The binder covers a mostly helical surface of a DUF1318 domain-containing protein from Gammaproteobacteria, where lysines lie among leucines and alanines. It is an antibody Fv, numbered sequentially along each chain. Its residues are marked heavy or light; unmarked residues are the target's.

Target: MKASKLLVTFTALSMAFSAWALSLDSAKNQGLVGETASGYLAAVSSNAQVQALIDDVNAKRKAKYQQLAKKNGISLSQVEALAGKKAIEKTAKGHYVKVNGSWVKK

Starting binder: VH: EVQLEESGPELVRPGTSVKISCKASGYSEYWYSMGWVKQRPGHGFEWIGDILFLIGMKTNNEKFRGKAILTADTSSSTAYMQLSSLTSEDSAVYFCAREDLQVMAFYYWGQGTSVTVSS VL: DIVLTQAAFSNPVTLGASASISCRSSKSLLNSNGKDNLYWYLQKPGQSPQLLIYQVSNRASGAPDRFSGSGSGTDFTLRISRVEAEDVGVYYCAQNLDGNLTFGGGTKLEIK

The predicted pose of the binder on its target:
């Protein structure tokens, strides 16, 4: 009885904690993700939760870049390149950007 | 939290121009779009356009081509809309709004700016 | 433009009852990612619009759990369980499928 109670409680707490979202701001503040010249996030320190955040944010960014490309009559890659350049320039102090294949803290 | 503050009410004459502003405050200043929405009694909401602050690129409603010019100043987190060649049809409340990228919709709204075009 | 059609008034409801507000799109709102780009806003008297529901059925932060959205393609519904006096206002559906945002005409919720 005691062991099965303890096991269920531990499992439920773990699942609830894992389901509580890692925010983009928190991930950047913890140095887990950073901006790249591609216009998309990449993992500085990867795990399943970090990768799930990156995939979600990057999918939404791509949708926005596609809308902008269509409405402005330019290619998706042109929007992505401009967004990547600006994202690196505007990244806050203490957050990461990828420069020449290496992570740099701003 | 993000807050949007619009410039105050405008009483203007037909044929002139007006420029209204929307200042954003809060954190995470570089990844957002800000847009403008017109509301008149009996006409509901009309989207005018938006601008992605990071890169200054716009998505404009064709109906407002030549009427509304959107600009942004990223250093002050301020969006601007200039309305030109004003007529009585331009008398409305103009809301600014900011897109939340996680919901992909206008989530944050200004208080609205009343523009009255009167001869 | 994609036209969103709403009735101008809901049927009046008593406090605590359920209400439904319909929105019909002139064209399917399903995007290439398999999600419908349909949103619900509430404008209370004298206030700015507030987002209630995004992508058909997801409640926005701050929206009470008595609000729910459903539908697909061209037909969408906002449901309000246990209507409260503070729910009075005009409800708008909105869509931004190709980045061209349009709103429904609004449905005024009336309490009898």

All structures and binding effects here are a prediction model's estimates, not measurements. Each round makes one swap in the parent sequence, the best design so far.

## Round 1: heavy Q102R

Should heavy Q102R be avoided?

Prediction: Yes, modelled binding drops sharply. In CDR-H3, heavy Gln102 hydrogen-bonds to Lys60 through its backbone. With arginine, the complex cannot be placed reliably, perhaps because a positive charge is unwelcome near that lysine.

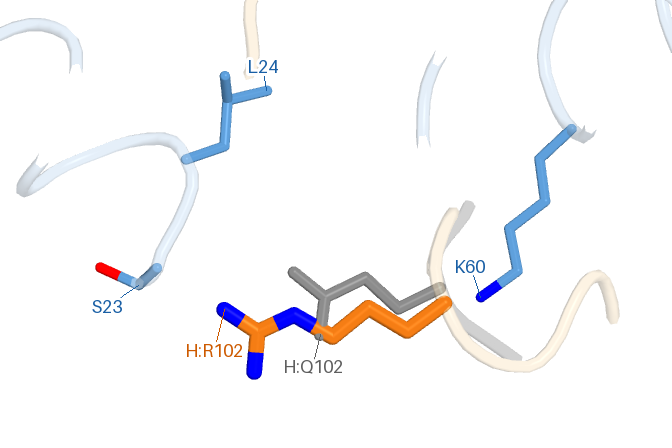
Heavy Q102R overlaid on the parent's pose near Ser23, Leu24 and Lys60, with the old side chain gray, the new one orange and target residues blue. Here and below, any dashes link polar atoms that lie close in one sampled model; some don't hold up in repeat predictions, and the text doesn't count them.

## Round 2: heavy L52W

Would heavy L52W be expected to raise or lower binding?

Prediction: Lower it, most likely. Heavy Leu52, in CDR-H2, rests against Leu68. Tryptophan also reaches Lys64 and Tyr65, but heavy Ile55 loses Ala83 and heavy Met57 loses Ile74. The bulky ring may disturb its neighbors' packing.

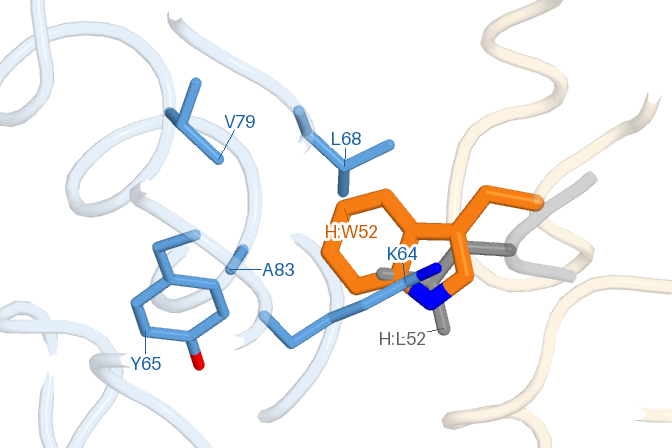
Heavy L52W with Lys64, Tyr65, Leu68, Val79 and Ala83.

## Round 3: heavy I55L

What happens to binding in the heavy I55L variant?

Prediction: It likely goes down. Leucine meets Leu82, Ala83 and Lys86 just as isoleucine does, but the pose shifts and heavy Met57 leaves Ile74. Side-chain shape may matter at this CDR-H2 position.

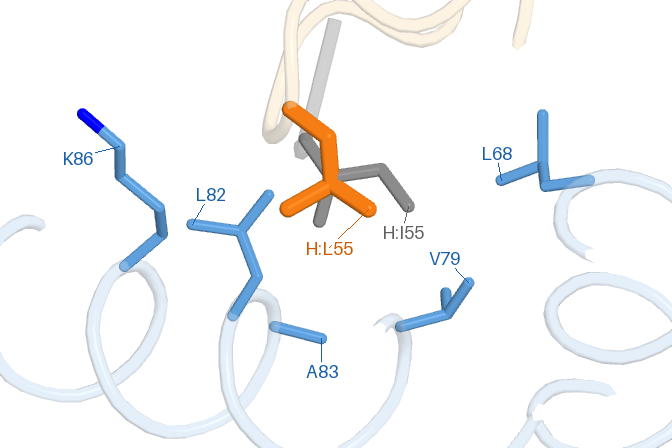
Heavy I55L near Leu68, Val79, Leu82, Ala83 and Lys86, with the old binder overlaid on the new pose.

## Round 4: light N100D

Does the light N100D variant gain or lose affinity?

Prediction: It gains computed affinity. Light Asn100, in CDR-L3, only grazes Lys71. Aspartate is similar in size but negatively charged, and forms a salt bridge with that lysine, which probably explains the gain. The swap joins the parent sequence.

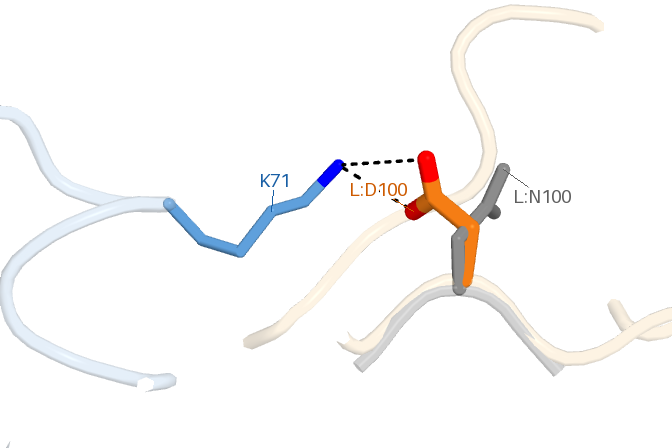
Light N100D beside Lys71.

## Round 5: heavy L52V

Should heavy L52V be avoided?

Prediction: Yes, expected binding falls steeply. Valine keeps leucine's contact with Leu68, but heavy Met57 loses Ile74 and heavy Tyr30 loses Lys90, while other contacts form. The shorter side chain may fill the space poorly.

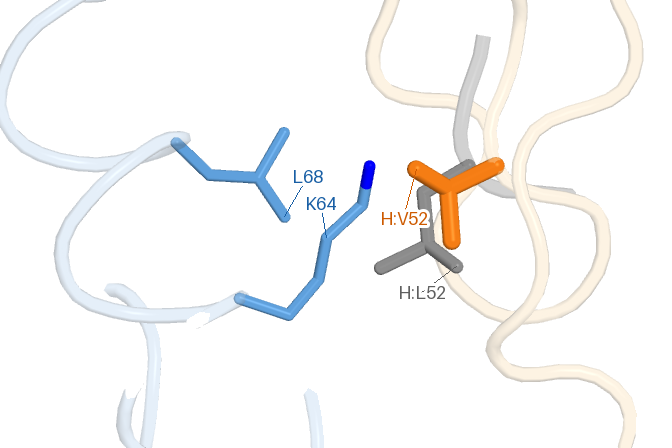
Heavy L52V with Lys64 and Leu68.

## Round 6: heavy L54V

Relative to the parent sequence, would heavy L54V raise or lower binding?

Prediction: Most likely lower it, by a lot. Heavy Leu54, in CDR-H2, lies against Ala83, Lys86 and Ala87. Valine merely brushes Lys86 and Lys90, and the heavy Gln102 bond to Lys60 disappears. Reaching the alanines seems to need leucine's length.

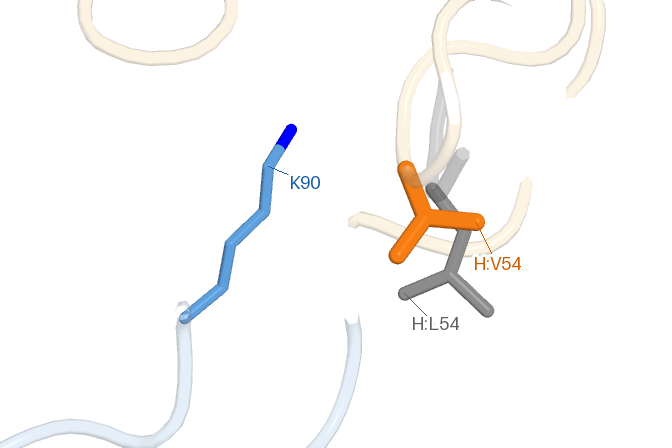
Heavy L54V near Lys90, with the old binder overlaid on the new pose.

## Round 7: heavy L52S

What happens to binding with heavy L52S?

Prediction: It likely drops a long way. Serine still touches Leu68, but heavy Ile55 loses Lys86, and heavy Gln102 trades its Lys60 hydrogen bond for simple contact. With larger and smaller replacements both faring worse, leucine's fit appears to matter.

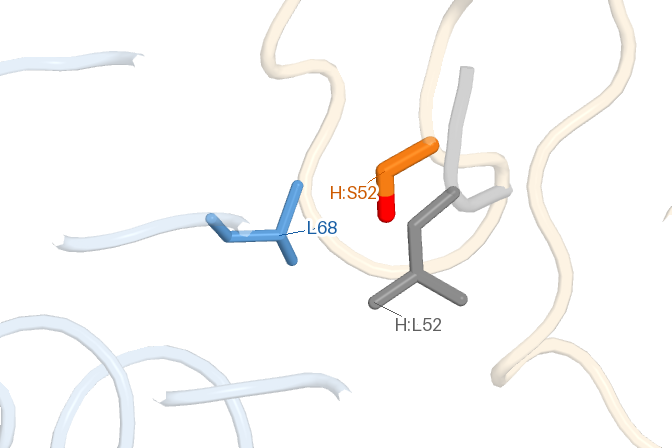
Heavy L52S beside Leu68.

## Round 8: heavy L101Q

Is affinity gained or lost with heavy L101Q?

Prediction: Gained, in the model. Heavy Leu101, in CDR-H3, hardly reaches Lys60. Glutamine settles against Leu24 and Val57 and hydrogen-bonds to Arg61, which leucine's side chain cannot do.

The pose also shifts. Heavy Glu29 leaves the like-charged Asp25, touches Thr91 and bonds to the Ala92 backbone, though it now lies near Glu35. Both the new glutamine contacts and the shift may contribute. This swap is carried forward.

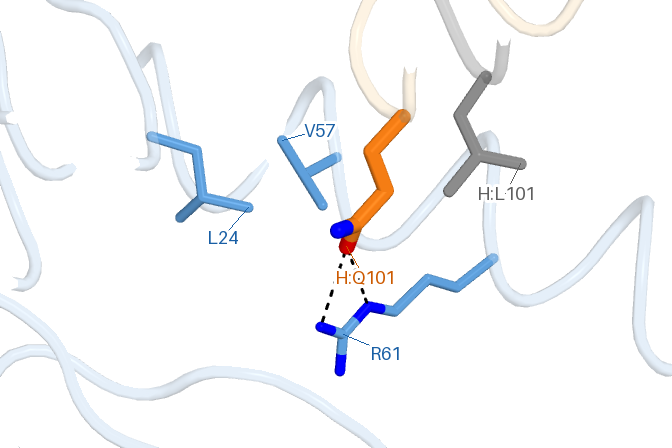
Heavy L101Q with Leu24, Val57 and Arg61.

## Round 9: heavy Y27I

Should heavy Y27I be avoided?

Prediction: Not necessarily; it looks neutral. Heavy Tyr27, in CDR-H1, now leans on Ala92. Isoleucine has no lasting target contact, and heavy Glu29 loses Thr91, so these contacts probably add little. The parent sequence stands.

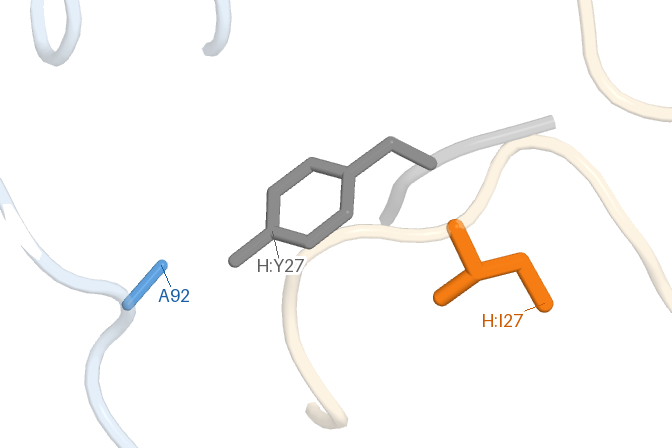
Heavy Y27I near Ala92.

## Round 10: heavy E29D

Would heavy E29D be expected to raise or lower binding?

Prediction: Neither, most likely. The shorter aspartate gives up this CDR-H1 glutamate's contacts with Thr91, Ala92 and His95, hydrogen bonds included. It keeps the salt bridge to Lys28 and stays near Glu35. Charge may count for more than reach here. Glutamate is retained.

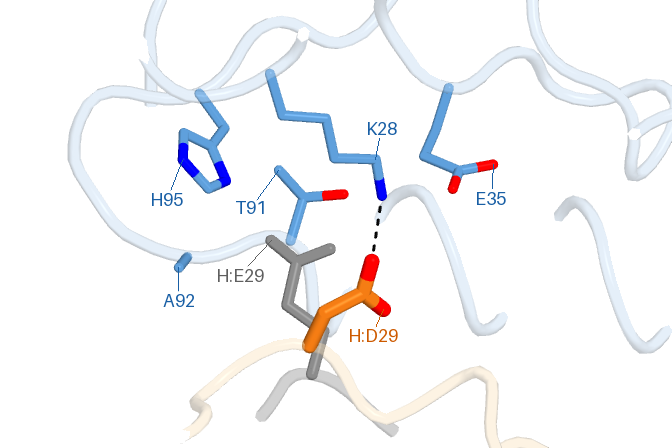
Heavy E29D with Lys28, Glu35, Thr91, Ala92 and His95.

## Round 11: heavy Y27Q

What happens to binding in the heavy Y27Q variant?

Prediction: It likely stays put. Glutamine, like isoleucine, loses tyrosine's contact with Ala92. Tolerance of both polar and nonpolar replacements suggests a peripheral position. Tyrosine stays.

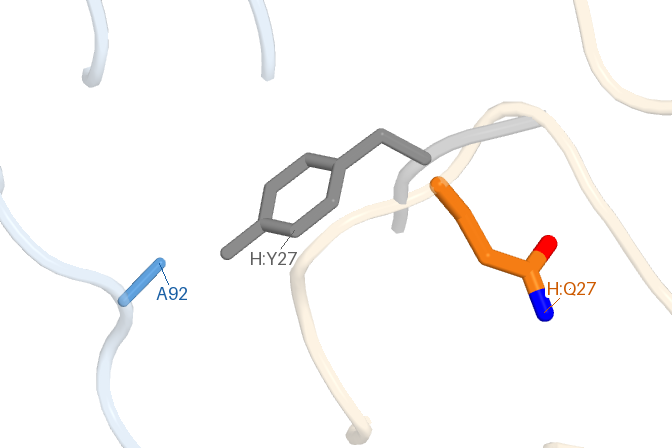
Heavy Y27Q near Ala92.

## Round 12: heavy I55V

Does the heavy I55V variant gain or lose affinity?

Prediction: Neither; computed affinity is about the same. Valine holds Leu82 and Ala83 but lets go of Lys86. Unlike leucine, it shares isoleucine's branching next to the backbone, which may preserve the fit. The parent sequence keeps isoleucine.

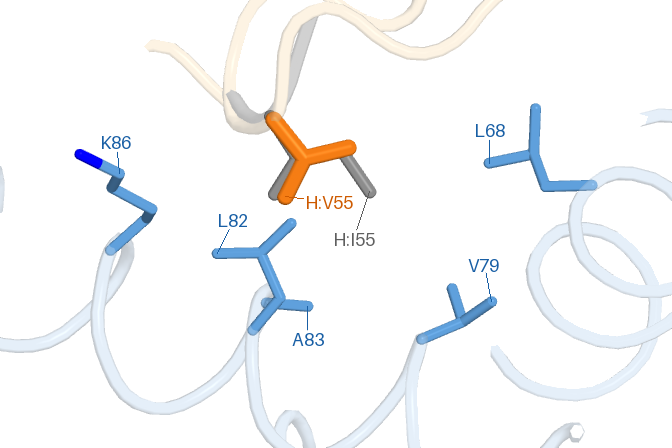
Heavy I55V with Leu68, Val79, Leu82, Ala83 and Lys86.

## Round 13: light L97F

Should light L97F be avoided?

Prediction: Not necessarily; modelled binding hardly changes. Light Leu97, in CDR-L3, only skims Gln67, and phenylalanine finds no stable partner, so little seems at stake. The swap is not adopted.

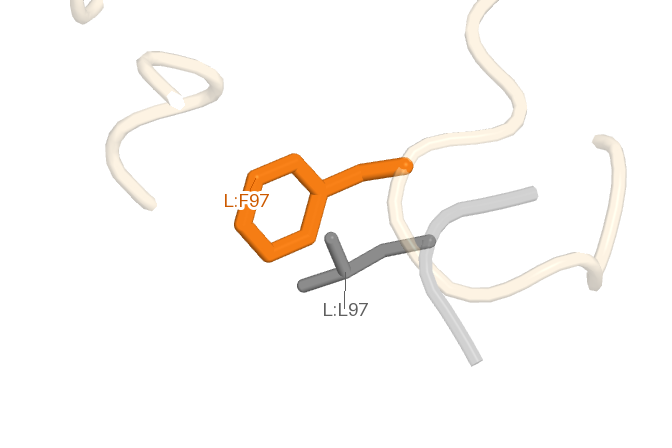
Light L97F, with no target residue close enough to draw.

## Round 14: heavy L54R

Would heavy L54R raise or lower binding relative to the parent sequence?

Prediction: Lower it greatly, most likely. Arginine touches Lys90 and bonds to its backbone but abandons leucine's place against Ala83, Lys86 and Ala87. Heavy Trp31 also loses its hydrogen bond to Tyr65. As with valine, vacating that patch probably hurts, and positive charge among lysines may add to the cost.

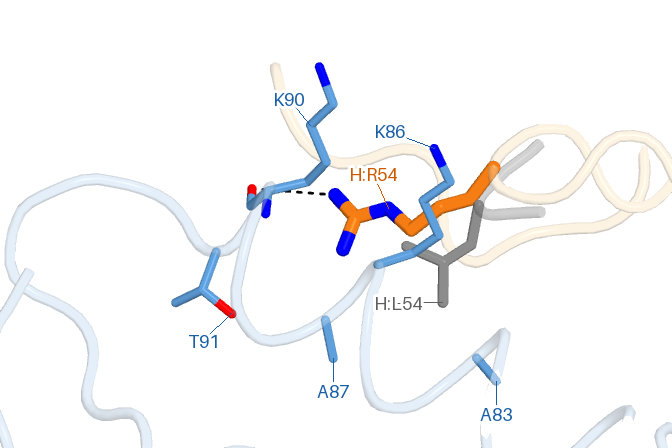
Heavy L54R with Ala83, Lys86, Ala87, Lys90 and Thr91.

## Round 15: light D98S

What happens to binding with light D98S?

Prediction: It likely holds steady. Aspartate and serine alike only brush Gln67 from CDR-L3, so this charge appears dispensable. The parent sequence is unchanged.

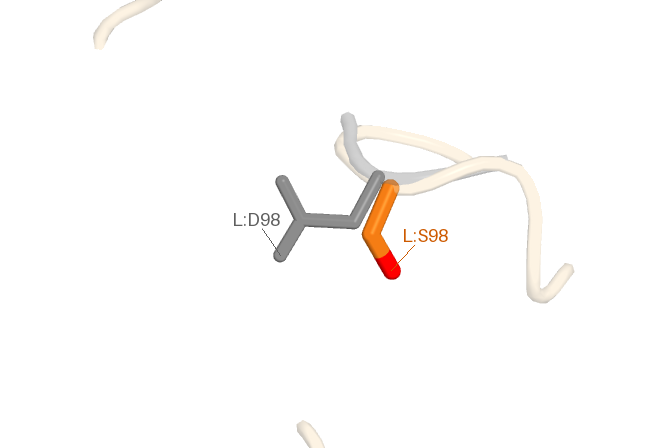
Light D98S, with no target residue near enough to show.

## What this target wants

The best design combines light N100D and heavy L101Q. It is predicted to bind far better than the starting antibody, with a confidently modelled interface.

Final binder: VH: EVQLEESGPELVRPGTSVKISCKASGYSEYWYSMGWVKQRPGHGFEWIGDILFLIGMKTNNEKFRGKAILTADTSSSTAYMQLSSLTSEDSAVYFCAREDQQVMAFYYWGQGTSVTVSS VL: DIVLTQAAFSNPVTLGASASISCRSSKSLLNSNGKDNLYWYLQKPGQSPQLLIYQVSNRASGAPDRFSGSGSGTDFTLRISRVEAEDVGVYYCAQNLDGDLTFGGGTKLEIK

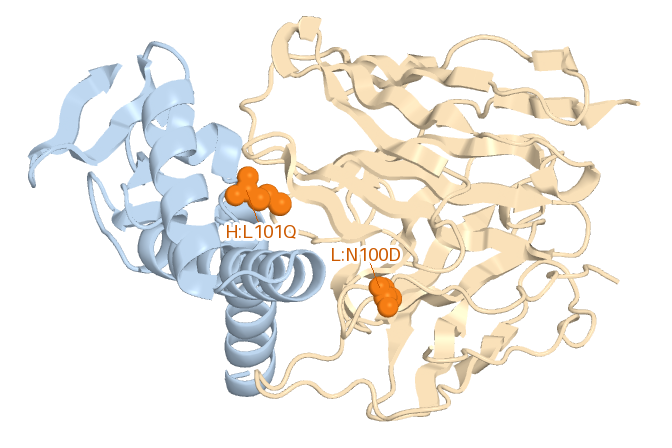
The final complex, with the target pale blue, the binder pale orange and the changed side chains as orange spheres.

The predictions favor a closely fitted hydrophobic CDR-H2: heavy Leu52 against Leu68, heavy Leu54 against Ala83, Lys86 and Ala87, and isoleucine or valine at heavy 55 against Leu82 and Ala83. Heavy Trp31 and Met57 also pack extensively, though neither is tested.

Around that core, they favor acidic or neutral polar partners for the target's positive charges: light Asp100 for Lys71, heavy Gln101 for Arg61 and heavy Gln102 for Lys60. Either acid at heavy 29 pairs with Lys28, and the untested heavy Asp50 and Glu99 pair with Lys64.

Heavy 27 and light 97 and 98 tolerate the swaps tried. The predictions argue against resizing heavy Leu52, shortening heavy Leu54, placing leucine at heavy 55, and introducing arginine at heavy 54 or 102.